The target is a bacterial protein of the glutathione S-transferase family. Its binding site is formed mostly by helices and their adjoining loops, and presents aliphatic side chains alongside tyrosines and charged residues.

Target sequence: MLVEGDAVVYESAIINEYLEEKYPDVPLMPTDPLARSRVRIWIDYCNTRLQRAAGYIAHGYKVEESSAELNKYLQTLNQEMRGREYLADKYSLADITYIPFFVRRERYQATIGDDLPHVKAWMERLLDRPAVRVTA

The starting design, a minibinder of three helices: GDLDEDELREFLEDLIQQTYIILEPKNAGNNINLEAIRIKLRRMRRKFRRLIRRRRRNGDDDEDDLRELLLEFLRDLDDDDDDDR

Computed backbone of the complex, before any changes:
């Protein structure tokens, strides 16, 4: 998402994992190594694909192409979310990474409606959380 | 290009938002003081806004200043004491 030096992009993920390590109660990461890897894959998907396309749209850069890419990513997420409550088995850092995109989705011309039913339900679950409503 | 001011602002606001969202559910099970966290985040948001104004005024793109501010953010979050009342 942010592209001022490579360190800035990586530092958001580092900060989130630091917080999880410091405050391990009520875990937001699974313990199984493969499950942890899948969480990190979906975090990367947000930061390098979804947010990049969203940023282009917000700045008026190749809006038609970027909107098509964004929609493709949302369709991928919709397939992934079929039959799931969260991206991992439980609420995790993977879900949290997507919350700012959902909050700002109108800026990106991203309509998440009945054509993306699993993403829509997932988004509504996340946005209804008290911590998200307070910080939105 | 250079770092877009709006992109930097969004990144910093997202960092603050995600920090609260991560920490809020952990309050139920341990000694996290959410009010103290909100005060720290409000203080850090002010520091972020000062950085953005400084970069706008000076027109230069100093990566060391941003890195140092993010390290300060981590240090503030690591501080468990409420030593400012």
């Amino acid at each position: 998402m942010l592209v001022e030096g490579d360190a800035v992009v990586y530092e958001s993920a580092i900060i989130n994992e630091y917080l999880e390590e410091k405050y391990p109660d009520v875990p937001l990461m699974p313990t199984d190594p493969l499950a942890r890897s899948r969480v990190r894959i979906w975090i990367d998907y947000c930061n390098t694909r979804l947010q990049r396309a969203a940023g282009y749209i917000a700045h008026g850069y190749k809006v038609e192409e970027s909107s098509a890419e964004l929609n493709k990513y949302l369709q991928t997420l919709n397939q992934e979310m079929r039959g799931r409550e969260y991206l991992a088995d439980k609420y995790s850092l993977a879900d949290i990474t997507y919350i700012p995109f959902f909050v700002r989705r109108e800026r990106y011309q991203a309509t998440i409606g009945d054509d993306l039913p699993h993403v829509k339900a997932w988004m509504e679950r996340l946005l209804d959380r008290p911590a998200v409503r307070v910080t939105a | 290009g250079d770092l877009d001011e709006d992109e930097l602002r969004e990144f910093l606001e997202d960092l603050i938002q995600q920090t609260y969202i991560i920490l809020e559910p952990k309050n139920a099970g341990n000694n996290i003081n959410l009010e103290a966290i909100r005060i720290k985040l409000r203080r850090m948001r002010r520091k972020f806004r000062r950085l953005i104004r400084r970069r706008r005024r000076n027109g230069d793109d100093d990566e060391d200043d941003l890195r140092e501010l993010l390290l300060e953010f981590l240090r503030d979050l690591d501080d468990d004491d409420d030593d400012d009342r």

All structures and all gains or losses in binding described here come from computation, and none has been checked by experiment. Mutations are always in the binder, and each design is built on and compared with the current lead, initially the starting design.

Leu8Phe + Ile22Lys + Glu63Arg + Asp78Trp is a much poorer predicted binder. In helix 1, Ile22 packs against target Asn16, Leu19, Leu28, Leu93 and Ile96. Lysine gains a hydrogen bond to that asparagine but brings a charge into a mostly nonpolar pocket, a likely cost. In helix 3, Trp78 gives up the aspartate's salt bridge to target Lys22.

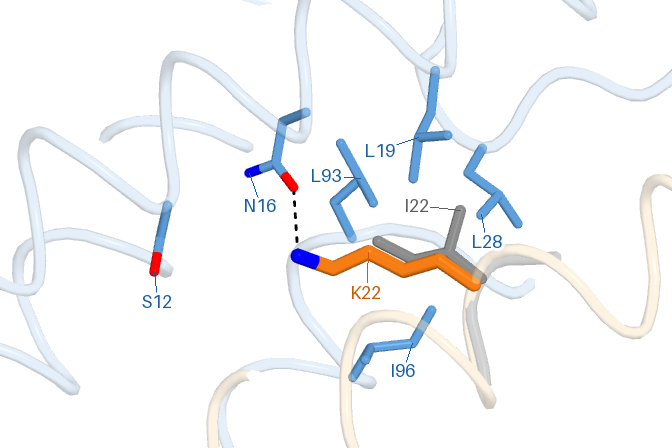
Ile22Lys beside target Asn16, Leu19, Leu28, Leu93 and Ile96, with the old side chain gray, the new one orange and target residues blue. The close-ups each come from a single predicted structure, whose polar contacts are dashed; a bond that most other predictions lack is treated as absent in the text.

Glu7Tyr + Lys26Arg + Arg55Lys + Leu70Phe is predicted to impair binding greatly. Binder Lys26 forms a salt bridge with target Glu20 and hydrogen bonds to the target backbone at Tyr23, Asp25 and Val26. Arginine keeps all but the bond to Asp25, and both new aromatic residues add packing. Some polar contacts elsewhere disappear, but the contacts do not readily explain so large a loss.

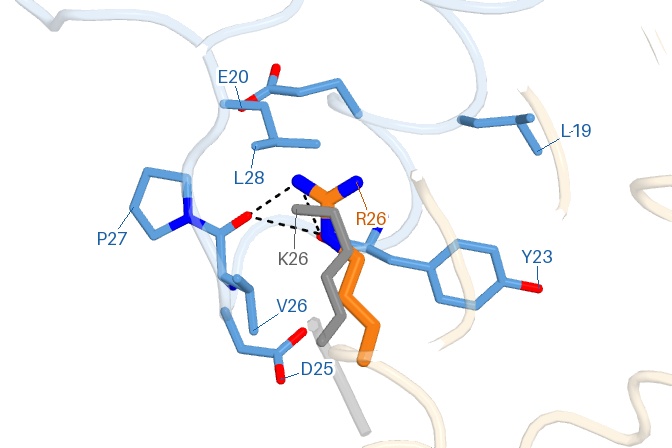
Lys26Arg with target Glu20, Tyr23, Asp25 and Val26.

With Phe11Tyr + Ile21Ser + Glu63Lys + Arg67Glu, predicted affinity decreases. Binder Ile21 covers target Ile96, Ile99, Ala131 and Val132, whereas the small, polar serine reaches only Ile96. Tyr11 also packs less extensively than phenylalanine, so lost hydrophobic contact at either position could be responsible.

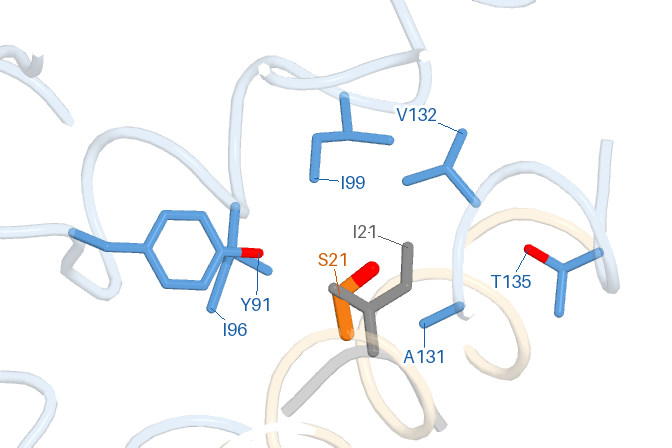
Ile21Ser with target Ile96, Ile99, Ala131 and Val132.

Glu10Ile + Leu66Lys is a better predicted binder and becomes the current lead. Ile10, in helix 1, gives up salt bridges to target Arg104 and Arg107 but still packs against Arg104. Exposed salt bridges often contribute little, and isoleucine may suit the arginine's aliphatic stem. Lys66 only grazes target Tyr10, while binder Leu70 gains packing on target Ile14 and Ile15. Neither mutation can be credited alone.

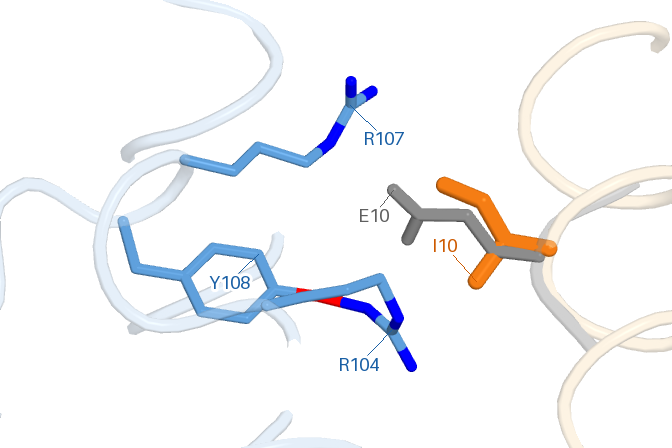
Glu10Ile beside target Arg104 and Arg107.

Ile22Ala + Arg67His lowers predicted affinity. Alanine hardly reaches the pocket that isoleucine fills, and binder Gln18 loses its hydrogen bond to target Asn16. The underfilled pocket probably outweighs a new hydrogen bond from His67 to target Glu11.

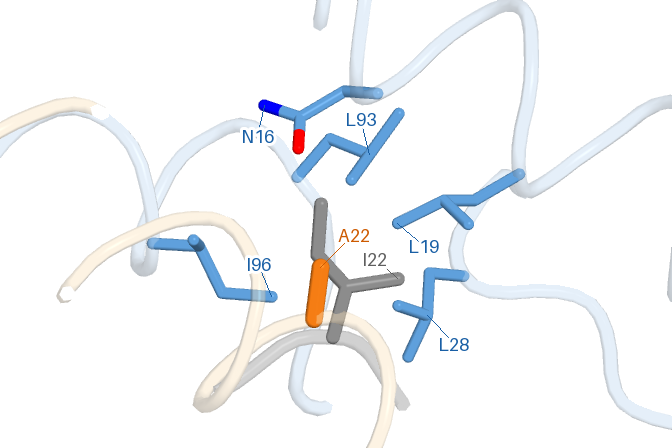
Ile22Ala with target Asn16, Leu19, Leu28, Leu93 and Ile96.

Gln17Leu + Pro25Val + Asn27Phe + Asp80Asn is predicted to improve binding, and all four mutations are carried into the new lead. Leu17 trades a hydrogen bond to the backbone of target Thr135 for packing on target Pro100. Val25 and Phe27 replace residues with little or no contact, the valine meeting target Leu28 and Tyr91 and the phenylalanine target Tyr23. Asn80 has no lasting contact. Broader nonpolar coverage by helix 1 is a plausible cause, although the individual contributions are unknown.

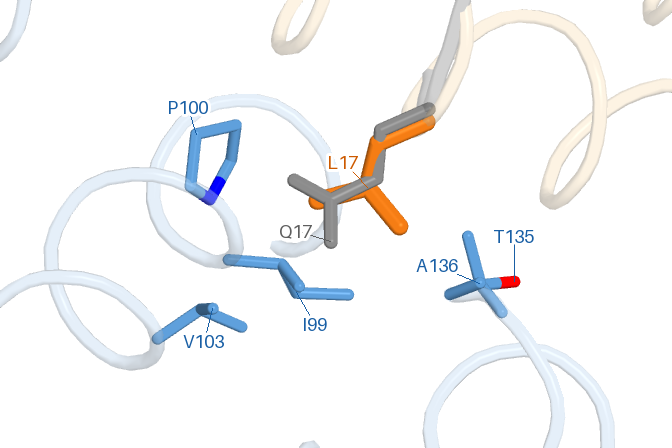
Gln17Leu near target Pro100 and Thr135.

Glu63Ala + Asp78Ala leaves predicted affinity essentially unchanged, and the lead is retained. The two helix 3 mutations remove packing on target Val8, a hydrogen bond to target Tyr18 and the salt bridge to target Lys22. These contacts appear dispensable, perhaps because water serves the polar groups nearly as well.

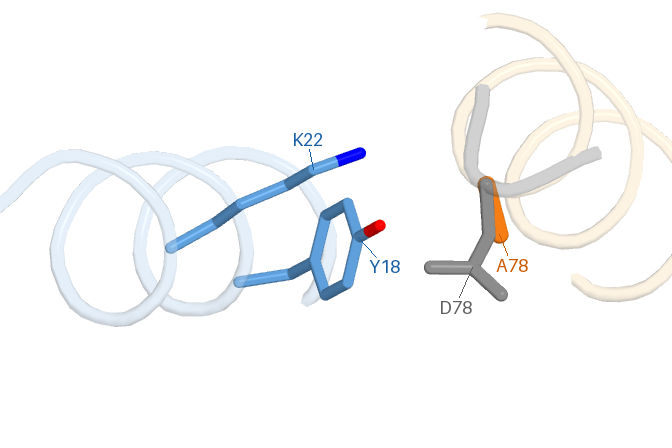
Asp78Ala beside target Tyr18 and Lys22.

Ile39Arg + Glu63Ala is a comparable predicted binder and is not adopted. Position 39, in helix 2, makes no lasting target contact with either side chain. Ala63 again releases target Val8 at no apparent cost.

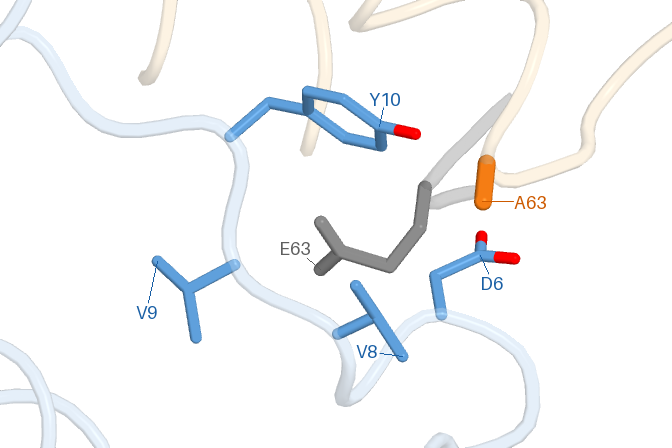
Glu63Ala near target Val8 and Tyr10.

Asp6Glu + Asp78Ala is predicted to have little effect on binding, so the lead stands. The longer Glu6 reaches target Arg107 to form a salt bridge, while Ala78 loses the one to target Lys22. The effects could cancel, but the earlier tolerance of Ala78 suggests that neither ion pair matters much.

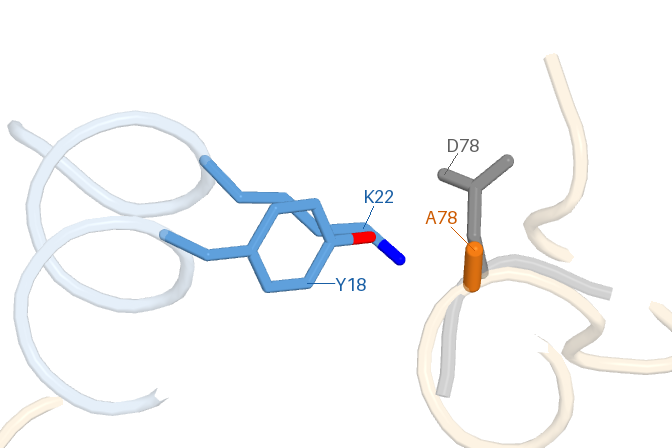
Asp78Ala with target Tyr18 and Lys22.

For Tyr20Pro + Lys26Asn + Glu63Asp + Asp78Ser, predicted affinity decreases sharply. The binder cannot be placed reliably, so its new contacts are unknown. Proline, replacing a tyrosine that rests on target Ala131, may distort helix 1. Asparagine is also shorter than lysine and lacks the charge to pair with target Glu20.

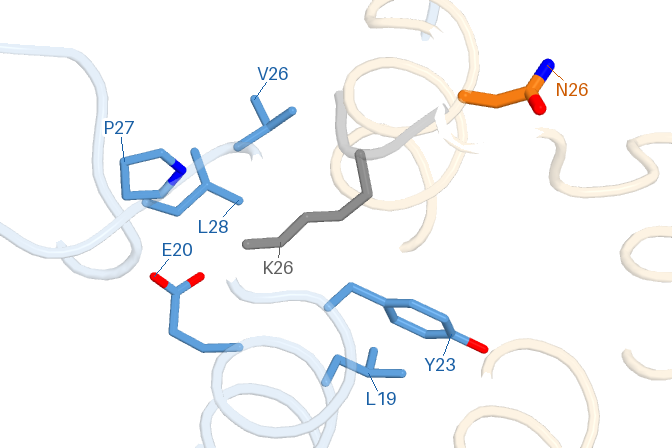
Lys26Asn, with the variant superimposed on the lead's pose, near target Glu20, Tyr23 and Val26.

Glu24Met + Phe73Asp + Leu77Lys + Asp84Pro is a far poorer predicted binder. In helix 3, Phe73 packs on target Ile15 and Leu77 on target Tyr18. Their charged replacements hold neither contact, and the binder shifts position. Met24 keeps the contact with target Ala131 and position 84 remains away from the target, which points toward the lost nonpolar face of helix 3.

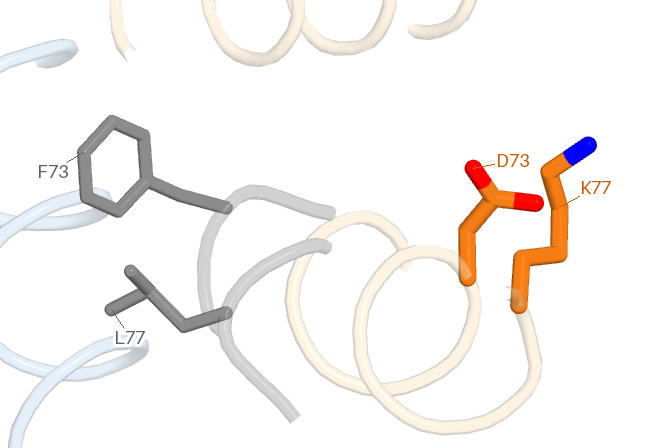
Leu77Lys and Phe73Asp, with the old binder superimposed on the new pose and no target residue near enough to be drawn.

Leu17Met + Ile21Leu makes no appreciable difference to predicted affinity and is not kept. Both residues preserve their predecessors' packing, with Met17 extending to target Val103 and Leu21 to target Ala131. These positions seem to accept similar hydrophobic side chains, without benefiting from the extra reach.

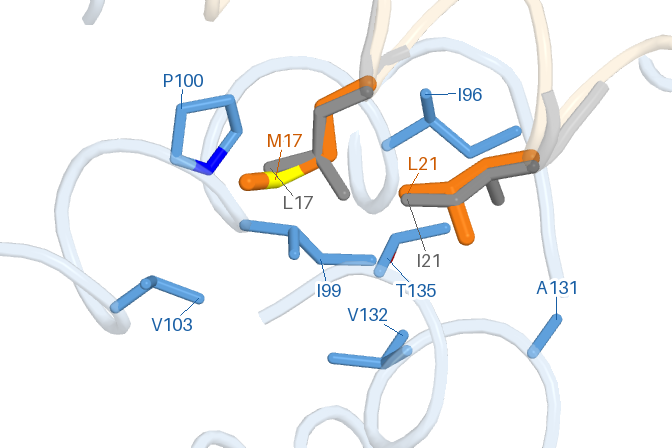
Ile21Leu and Leu17Met among target Ile96, Ile99, Pro100, Val103, Ala131 and Val132.

Arg45Leu + Leu70Glu is predicted to impair binding. Binder Leu70 packs on target Tyr10 and Ile15. Glutamate loses this packing and brings a negative charge near target Glu11. Position 45 makes no lasting target contact, so Glu70 is the likelier cause, although an effect on the binder's fold is possible.

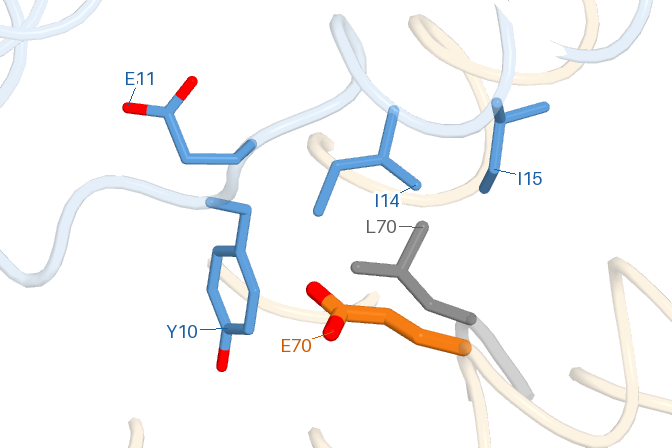
Leu70Glu near target Tyr10, Glu11, Ile14 and Ile15.

With Asn31Lys + Arg56Leu, predicted affinity stays about level and the lead is unchanged. The positions lie in helix 2 and a loop, and neither engages the target before or after mutation.

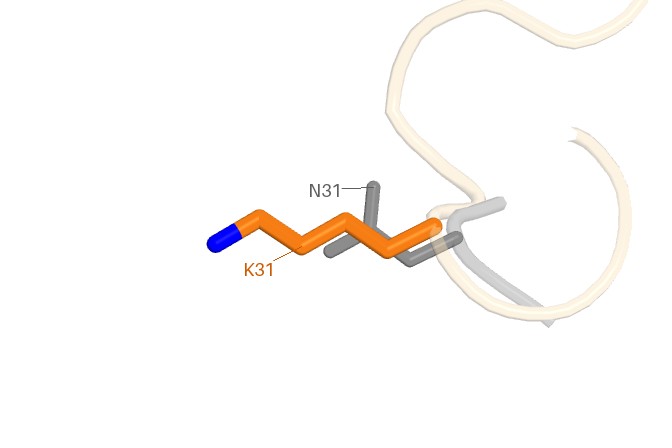
Asn31Lys, with no target residue near enough to be drawn.

Thr19Leu + Lys26Ile + Leu70Tyr + Asp84Ser greatly reduces predicted affinity. Ile26 still packs on target Tyr23 and Val26, but cannot supply lysine's salt bridge or its hydrogen bonds to the backbone. The new Leu19 scarcely contacts the target's own Leu19, and Tyr70 loses the packing on target Tyr10 and Ile15. Any of these losses may contribute.

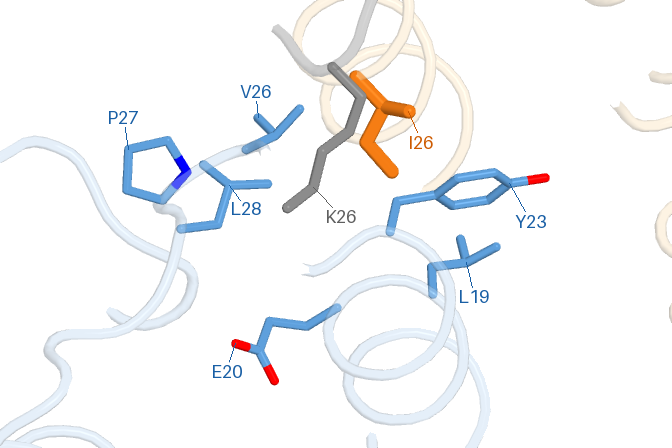
Lys26Ile with target Leu19, Glu20, Tyr23 and Val26.

Glu13Asp + Ile22Glu + Phe27Gly + Leu70Met is a poorer predicted binder. Glu22 stays among target Leu19, Leu28, Leu93 and Ile96, where shielding a carboxylate from water is probably costly. Gly27 loses the packing on target Tyr23 and may loosen helix 1. Met70 keeps contact with target Ile15 but leaves Tyr10, and position 13 remains marginal.

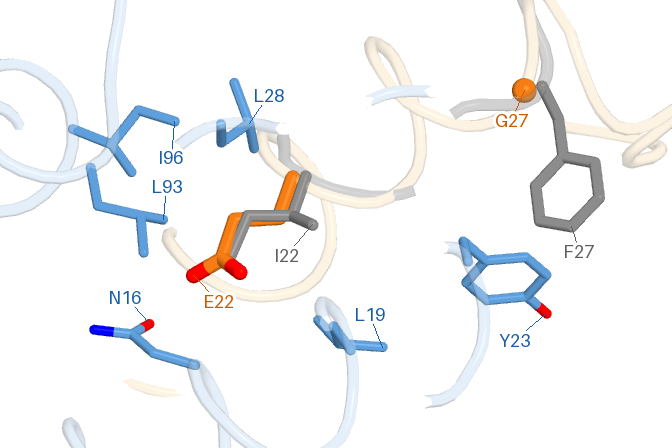
Ile22Glu and Phe27Gly with target Leu19, Tyr23, Leu28, Leu93 and Ile96.

Asp14Glu + Phe27Pro + Phe73Leu + Asp78Glu is predicted to impair binding severely, and no dependable binding position emerges. In the lead, Asp14 packs on target Pro100 and pairs with target Arg104, a fit that a longer side chain might upset. Proline could disturb the end of helix 1, and Leu73 offers less surface than phenylalanine. Without reliable contacts, the cause remains open.

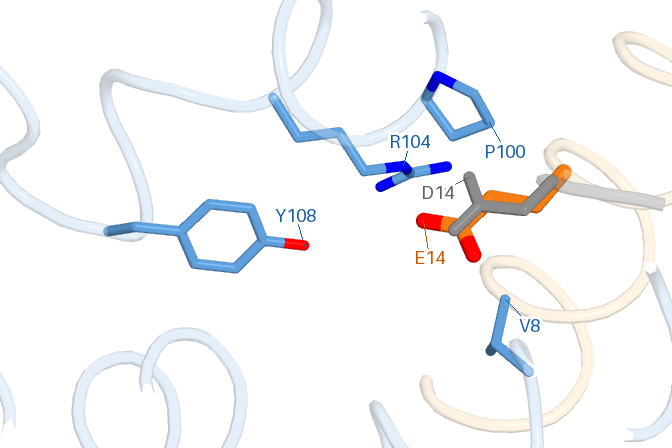
Asp14Glu near target Pro100 and Arg104.

The best predicted binder overall is the current lead, which carries Glu10Ile + Gln17Leu + Pro25Val + Asn27Phe + Leu66Lys + Asp80Asn and has a confidently modelled interface.

Its sequence: GDLDEDELRIFLEDLILQTYIILEVKFAGNNINLEAIRIKLRRMRRKFRRLIRRRRRNGDDDEDDKRELLLEFLRDLDDNDDDDR

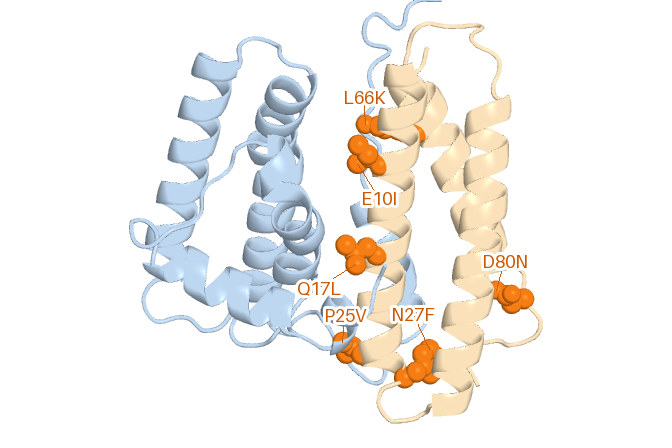
The whole final complex, with the target pale blue, the binder pale orange and side chains that differ from the start as orange spheres.

The predictions favor a continuous helix 1 that lays nonpolar side chains along the site. At its center, binder position 22 suits isoleucine in the pocket of target Leu19, Leu28, Leu93 and Ile96, and position 21 suits isoleucine or leucine against target Ile96, Ile99 and Val132. Hydrophobic residues at 10, 17, 25 and 27 extend this surface, and in helix 3, Leu70, Phe73, Leu74 and Leu77 cover target Tyr10, Ile15 and Tyr18.

The favored polar contacts come from binder Lys26, paired with target Glu20 and the nearby backbone, Asp14, paired with target Arg104, and Gln18, hydrogen bonded to target Ser12 and Asn16. Every design replacing Lys26 fares much worse in prediction, although each carries other mutations too, and the value of the other two residues is not separately established. Positions 63 and 78 tolerate alanine, and an added salt bridge at position 6 shows no benefit. The predictions argue against small or charged residues at 22, serine at 21, charges on the nonpolar face of helix 3, and new prolines within helix 1.